User: Which surface does this nanobody cover on its target, a bacterial gamma-butyrobetaine hydroxylase-like N-terminal domain-containing protein?

Target: MDHFPTKISANRTNRILTIEWDDGHVSQYPFGLLRAACPCASCRGGHEYMRSEPDEEVFEVNLPESPATRMKKLEAVGSYAITIEWEDGHHFGIFNWHYLRKLCPCEICRPSK

Starting nanobody: DVQLVESGGGLVQAGGSLRLSCAASGFTSGVSYMYWGRQAPGKGREWVSGIYVKKGTTAYASSVKGRFTISRDNAKNTLYLQMNNLKPEDTALYYCARTFLRESEEEPEIDFHWGQGTQVTVSS

This is the structural model for those sequences.
């Protein structure tokens, strides 16, 4: 079954998005990772490259602090996703719960082996 | 602390009607979206209908459009689902849910709350 969040919070000082999930798991996402993994068509090179899961390459990218990785607004999208507006004006990515769960960088979700 | 309590479920014959209620305790400021979902035995959760609090905009799953009506009463802090022309495939546990946005300059938050649900059973 898909996991649902119970709480989502952002810390702009530490530049981390935290999701508490209904199975008790807690995911922490650096803002740089979220921007690198933006699922929108323009960030993924058009509709034919859109995927339901993040590319492995995004975990190797550490986007630096900049307006592109500085969170301006965090909003829920219906019952199924969030969207993030960045200070460079980008706001097109819809991060659904399946995508976010797959994007979790922790050792349990992404074992190093 | 927020509690969502659904009521109004039961057994009804096909073609019949039920009205579900969802009473919410706790704070109502910050609620941005309220919705009904359902879960049939052995199936995943299905979004049924939602309402955006500020604009009052409503939306419905295609399987229920024209038969179900979502509404809310801000004074009673209650969400409703009027279900008409019920079909056996509408049989499910119906739950209400809401999102709660706490805006903050430093630490914005979104909380997700849902109730335990009320059973709706539609006999043929």
């Amino acid at each position: 079954m898909d996991h649902f969040p119970t709480k989502i919070s952002a810390n702009r000082t530490n530049r981390i998005l935290t999701i508490e999930w209904d199975d008790g798991h807690v995911s922490q996402y650096p803002f740089g990772l979220l921007r690198a993994a933006c699922p929108c068509a323009s960030c993924r090179g058009g509709h034919e490259y859109m995927r339901s899961e993040p590319d492995e390459e995004v975990f190797e990218v550490n986007l630096p602090e900049s307006p592109a990785t500085r969170m301006k607004k965090l909003e829920a999208v219906g019952s199924y996703a969030i969207t993030i507006e960045w200070e460079d004006g980008h706001h097109f990515g819809i991060f659904n719960w399946h995508y976010l769960r797959k994007l979790c960088p922790c050792e349990i979700c992404r074992p190093s082996k | 602390d927020v509690q969502l309590v659904e009521s109004g479920g039961g057994l009804v014959q096909a073609g019949g009607s039920l009205r579900l209620s969802c009473a919410a305790s706790g704070f109502t400021s910050g609620v941005s979206y309220m919705y009904w979902g359902r879960q049939a035995p052995g199936k995943g959760r299905e979004w049924v209908s939602g309402i955006y609090v500020k604009k009052g905009t409503t939306a419905y799953a295609s399987s229920v459009k024209g038969r179900f009506t979502i509404s809310r009463d801000n004074a009673k802090n209650t969400l409703y689902l009027q279900m008409n022309n019920l079909k056996p495939e509408d049989t499910a546990l119906y739950y209400c849910a809401r999102t709660f946005l706490r805006e903050s300059e430093e630490e914005p938050e979104i909380d997700f709350h849902w109730g335990q649900g009320t059973q709706v059973t539609v006999s043929s």

Model: Its CDR3 runs along target strand T6–N11 and reaches the L74–A76 patch, while CDR1 and CDR2 meet target loop G78–S79. Numbering is sequential along each chain. All structures and binding outcomes here are computed, not measured.

User: Binder P108 touches target A10 and R12, E109 salt-bridges target K7, and D111 grazes the strand. Is P108V/E109T/D111E a poorer binder than the start?

Model: No, it is predicted to bind better and becomes the running best. V108 keeps the backbone bond to target A10 and reaches target L74, while T109 and E111 meet target K7. Binder E103 gains a salt bridge to target R12. These gains may together outweigh the lost bridge.

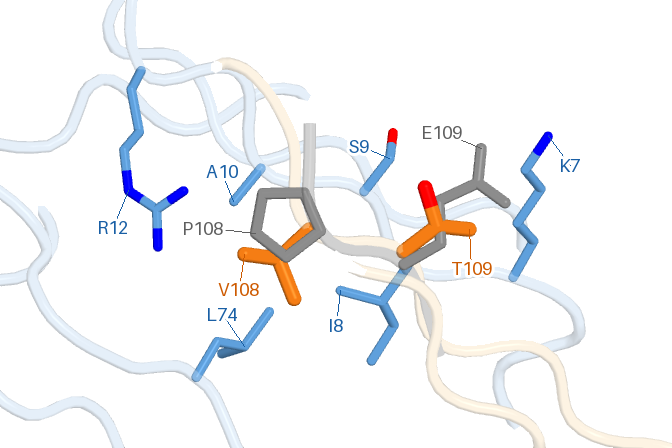
P108V and E109T near target K7, A10, R12 and L74, with old side chains gray, new ones orange and target residues blue. Throughout, dashed lines are the polar contacts of just the one model drawn; the text follows the consensus of the predictions, so the two can differ.

User: Binder G30 and F100 lack steady contacts; S104's backbone bonds to target R12. How does G30R/F100G/S104T rank against the running best?

Model: Above it in predicted binding, so these mutations carry forward. T104 keeps that bond and the others remain uninvolved, leaving the gain unexplained.

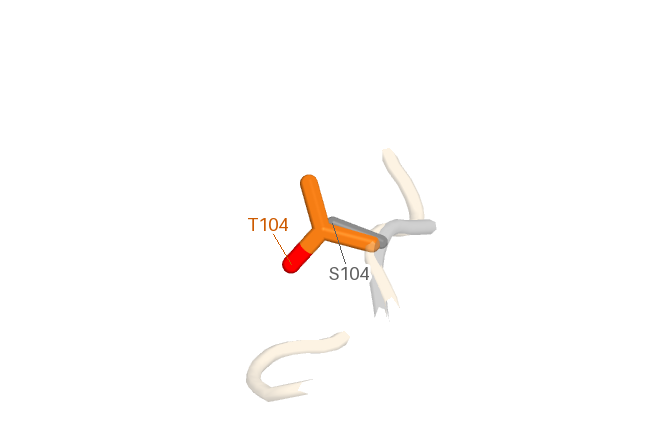
S104T, with no target residue close enough to draw.

User: Binder T58 lacks steady contacts, E103 pairs with target R12, T109 meets target K7 and S9, and I110 covers target L74–A76. Is T58K/E103D/T109V/I110L an upgrade or a downgrade?

Model: A predicted sideways move, so the running best stays. D103 keeps the bridge, while contacts with target S9 and E75 disappear, suggesting they are dispensable.

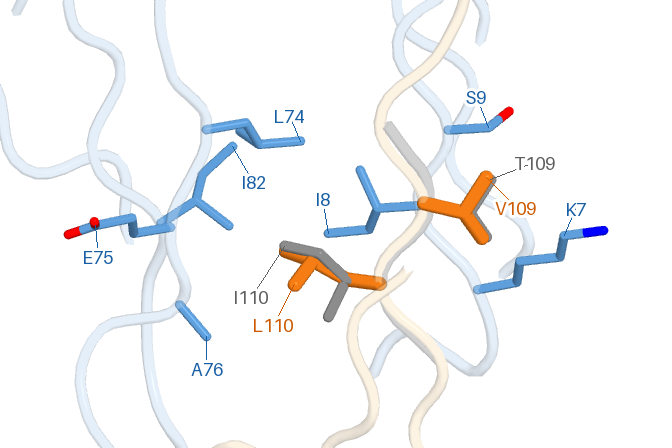
I110L and T109V near target K7, S9 and L74–A76.

User: Binder Y33 rests against target G78 and S79, E106 bonds to target R12's backbone, and F112 nestles among target P5, T6, I8 and W97. Which way does affinity move with Y33H/E106S/F112Y?

Model: Downward, in the prediction. H33 loses target S79, while S106 and Y112 preserve their contacts. Reduced loop coverage or a hydroxyl in a largely nonpolar pocket could be responsible.

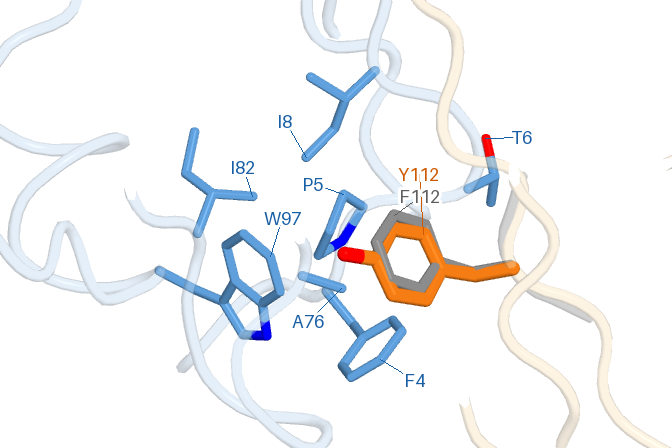
F112Y among target P5, T6, I8 and W97.

User: Binder Y52 hydrogen-bonds to target G78, E105's backbone bonds to target R12, and E111 brushes target T6. Does Y52S/E105Y/E111S disrupt association?

Model: Yes, modelled association suffers. Both bonds vanish, and S111 stays peripheral. Serine at 52 is probably too short to reach the loop, though its effect is not isolated.

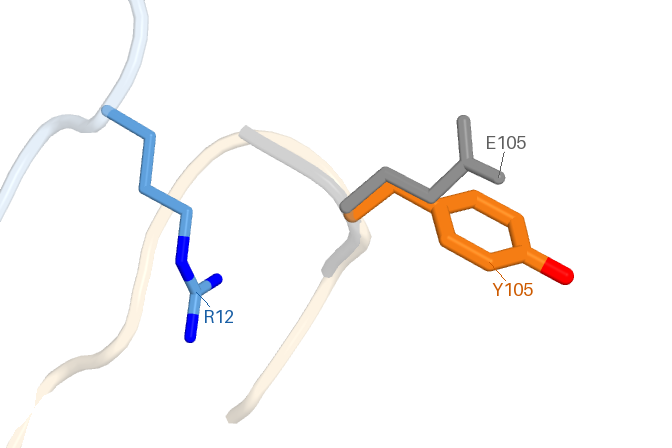
E105Y beside target R12.

User: Binder Y33 and Y35 cover target S79, E103 pairs with target R12, and F112 fills the pocket. Is Y33I/Y35L/E103D/F112L binding stronger or weaker?

Model: Far weaker, as computed. I33 loses the loop, while the other three keep their partners. Replacing three broad aromatic rings plausibly loosens the fit even where contact persists.

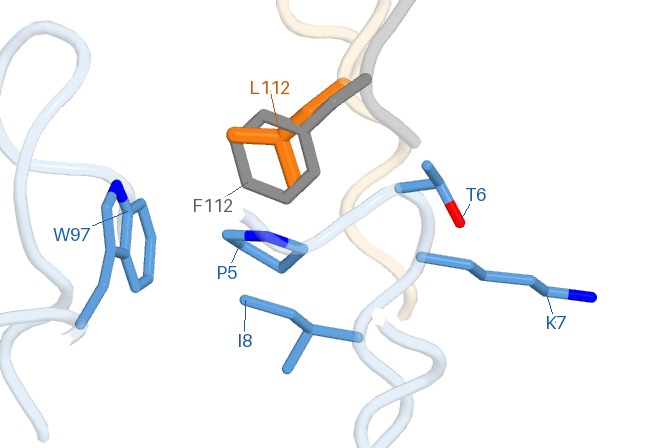
F112L among target P5, T6, I8 and W97.

User: Binder Y35 touches target S79, E107 skims target S9–R12, and I110 spans target L74–A76. Is Y35T/E107Y/I110V a poorer binder?

Model: Yes, it is predicted to be much poorer. T35 loses contact, Y107 remains marginal, and V110's side chain retains only target L74. The shorter residues at 35 and 110 probably leave gaps.

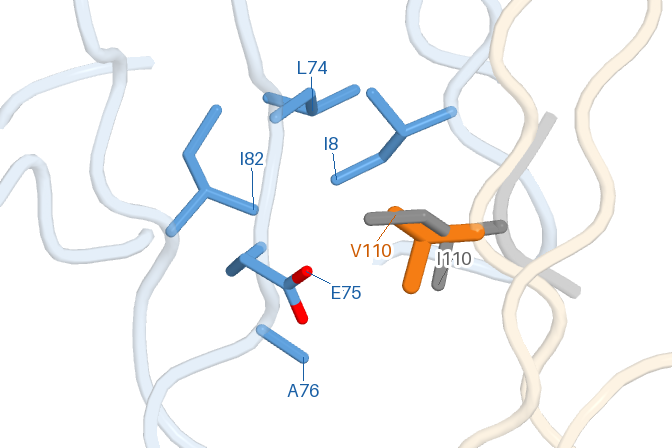
I110V near target I8 and L74–A76.

User: Binder T57 has no steady partner, T99 grazes target A76, E103 bridges to target R12, and I110 covers target L74–A76. Where does T57E/T99I/E103D/I110L rank?

Model: Above the running best in predicted binding, and it takes over. I99 settles against target A76, D103 keeps the bridge, L110 holds target L74 and A76, and E57 stays uninvolved. E103D and I110L appeared in an earlier tie, so added nonpolar contact from I99 is a plausible but unproven cause.

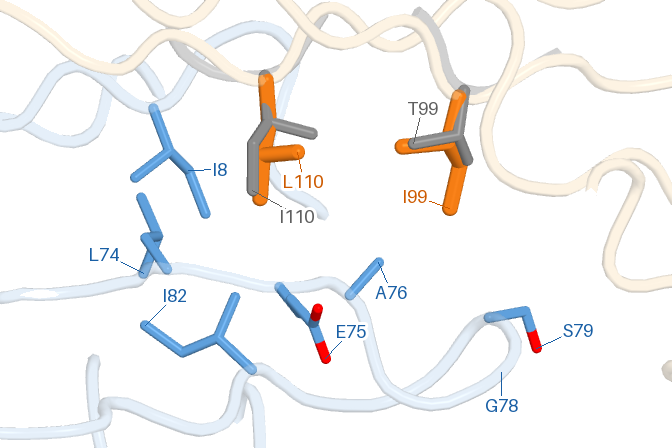
I110L and T99I near target I8, L74 and A76.

User: Binder K54 lacks steady contacts, T109 touches target K7, and L110 meets target L74 and A76. Is K54D/T109I/L110I an upgrade or a downgrade?

Model: Neither, by prediction, so it is not kept. Both isoleucines retain those partners. Binder I99 loses target A76 while binder Y52 leans onto target G78, perhaps an even trade.

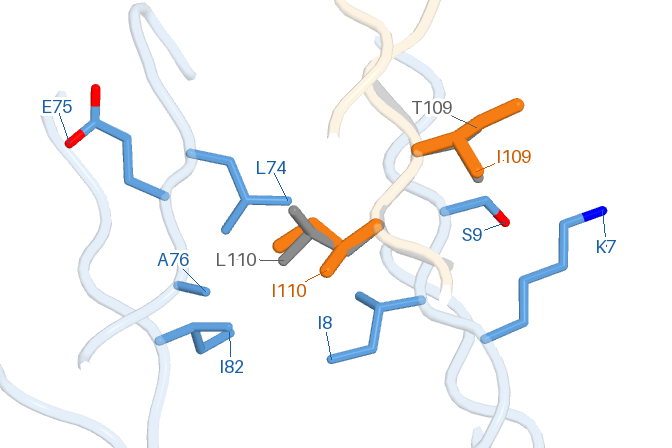
L110I and T109I near target K7, L74 and A76.

User: Binder T58 has no steady partner, and T104's backbone bonds to target R12. Where does affinity go when T58I and T104S accompany that same T109I/L110I pair?

Model: Predicted affinity stays put, as does the running best. S104 keeps the bond, I109 meets target K7, and I110 touches target L74 and E75. A backbone bond presumably has little need for threonine's methyl group.

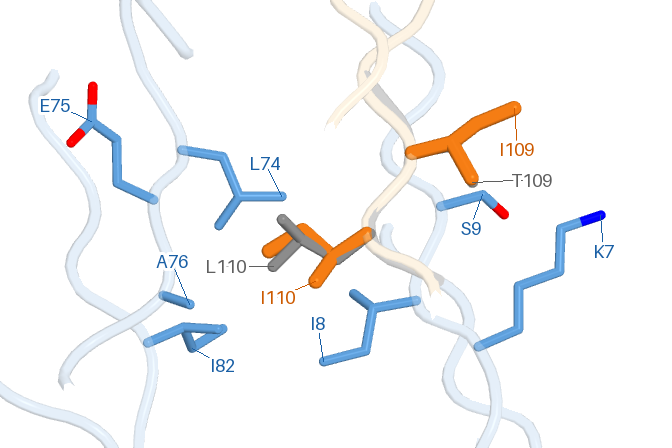
L110I and T109I near target K7, L74 and E75.

User: Binder I99 touches target A76, D103 pairs with target R12, E111 brushes target T6, and F112 occupies the pocket, now including target F4. Does I99T/D103A/E111Y/F112I disrupt association?

Model: Yes, severely in the prediction. A103 cannot form the bridge, T99 only grazes its partner, and I112 loses target F4 and I8. Y111 reaches target K7, apparently too little to offset the lost charge pairing and nonpolar contact.

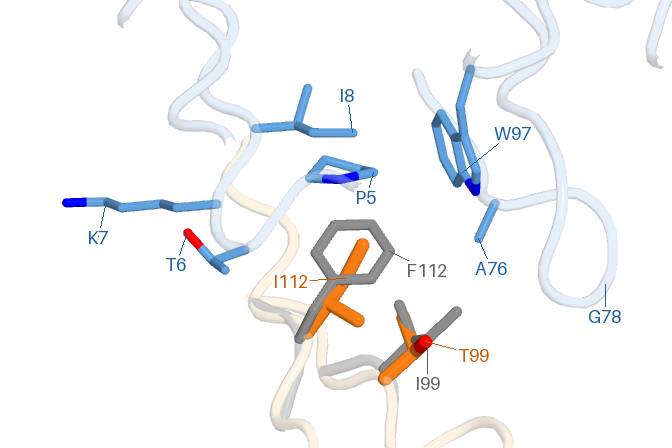
F112I and I99T near target I8, A76 and W97.

User: Binder I99, V108 and L110 together cover target L74 and A76, and E105's backbone bonds to target R12. Stronger or weaker with I99L/E105D/V108I/L110V?

Model: Much weaker binding is expected. I108 adds target R12, M71 and K73, but D105 loses its bond, and neither L99 nor V110 sits firmly against target A76. Extra contacts nearby seemingly cannot replace a snug fit on this patch.

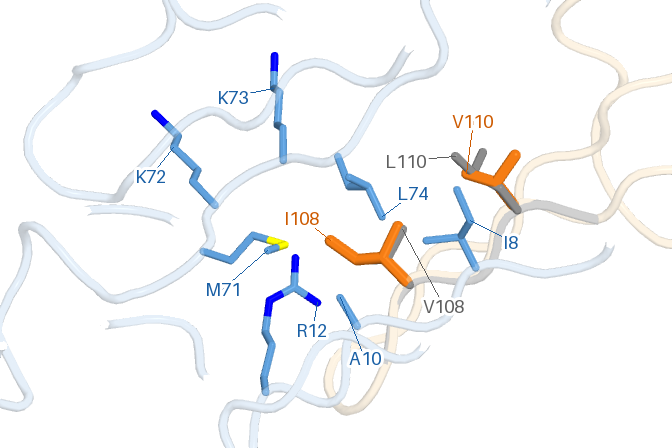
V108I and L110V near target R12 and M71–L74.

User: Binder E105 bonds to target R12, T109 meets target K7, and L110 covers target L74 and A76. Is E105P/T109I/L110I a poorer binder?

Model: No, it is modelled as equivalent, and the running best stands. P105 loses the bond, I109 keeps its partner, and I110's side chain retains only target L74. The bond at 105 thus looks optional, and losing target A76 cannot alone explain the previous drop.

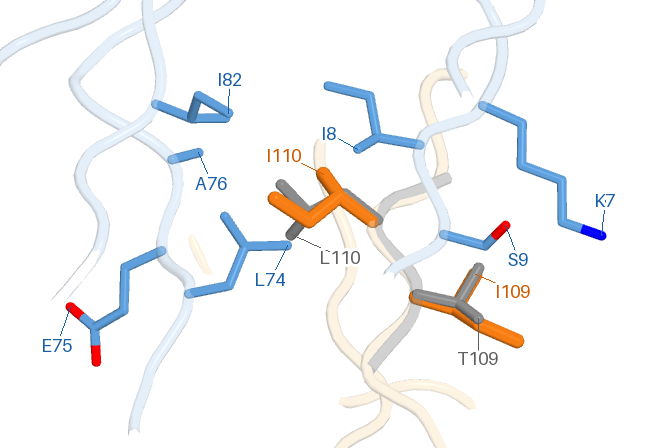
L110I and T109I near target K7, I8 and L74.

User: Binder Y35 touches target S79, E105 and E107 lie by target R12, and T109 meets target K7. How does Y35K/E105S/E107D/T109Q rank?

Model: Far below the running best in predicted binding. K35 hydrogen-bonds to target S79, Q109 shifts to target S9, and S105 and D107 make only glancing contact. Since position 105 tolerates proline, losing the ring at 35 is a likelier cause.

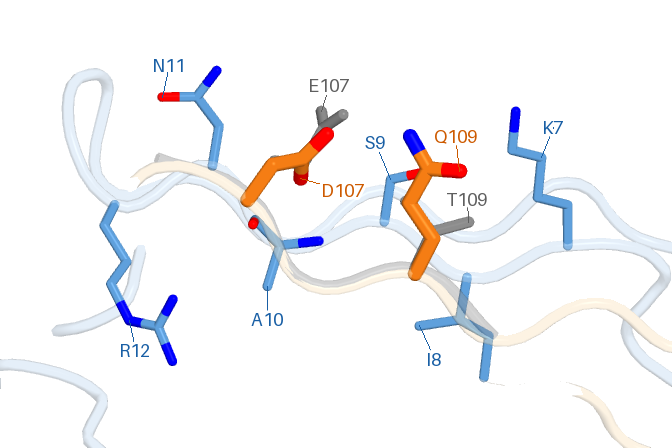
E107D and T109Q along target K7–R12.

User: Binder Y35 meets target S79, I99 target A76, E105 target R12, and F112 the pocket. Is Y35W/I99N/E105Y/F112T an upgrade or a downgrade?

Model: A large predicted downgrade. W35 keeps its partner, N99 bonds to target G78's backbone, and Y105 loses its bond. T112 retains only backbone pairing with target T6, so the vacated pocket probably contributes.

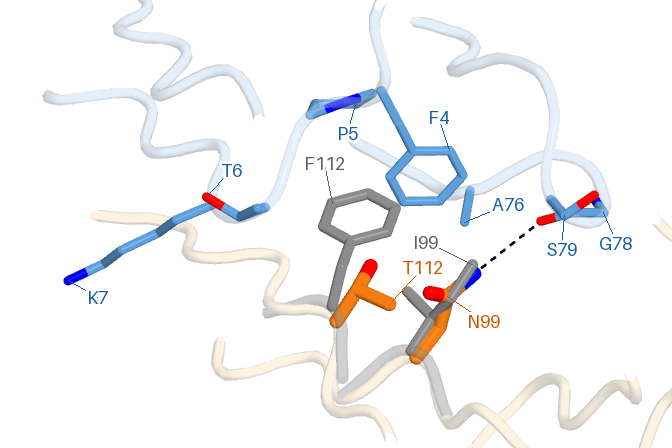
F112T and I99N near target T6, A76 and G78.

User: Binder I99 touches target A76, L101 grazes target L74, and E106 meets target R12 and T13. Does I99V/L101K/E106A disrupt association?

Model: No, computed association is about unchanged, and the mutant is not kept. V99 holds target A76, K101 bonds to target L74's backbone, and A106 loses target T13. Its backbone still pairs with target R12, suggesting the glutamate adds little.

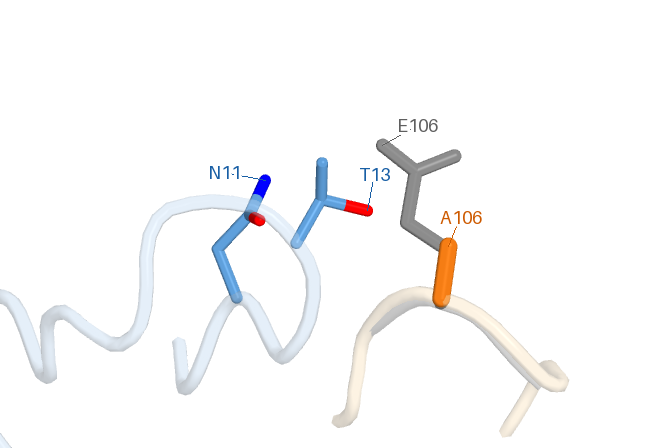
E106A near target N11 and T13.

User: Which design is best overall?

Model: The one carrying G30R, T57E, T99I, F100G, E103D, S104T, P108V, E109T, I110L and D111E. It is predicted to bind far better than the start, with a confidently modelled interface.

Final nanobody: DVQLVESGGGLVQAGGSLRLSCAASGFTSRVSYMYWGRQAPGKGREWVSGIYVKKGETAYASSVKGRFTISRDNAKNTLYLQMNNLKPEDTALYYCARIGLRDTEEEVTLEFHWGQGTQVTVSS

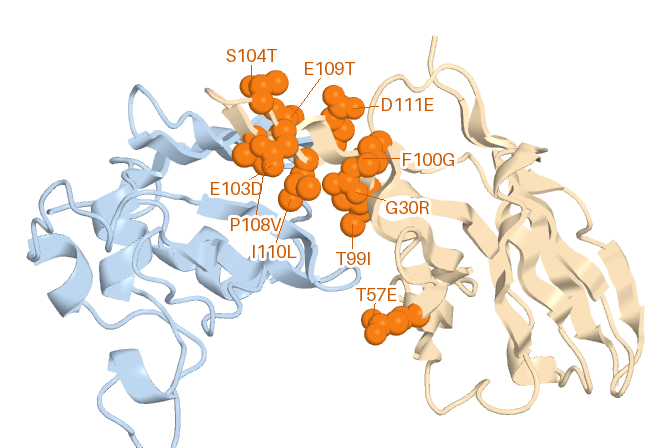
The final complex, target pale blue and binder pale orange, with side chains that differ from the start as orange spheres.

User: What does this target want from a binder?

Model: The predictions favor a CDR3 whose backbone at 106, 108, 110 and 112 pairs with target R12, A10, I8 and T6. Side-chain preferences are inferred from grouped mutations: phenylalanine at 112 for the pocket, and valine at 108, leucine or isoleucine at 110, and isoleucine or valine at 99 for target L74 and A76. An acid at 103 suits target R12, and tyrosines at 33, 35 and 52 suit target G78–S79. Binder positions 105, 106 and 109 allow some variety. The predictions argue against replacing those aromatic residues or shortening 110 to valine.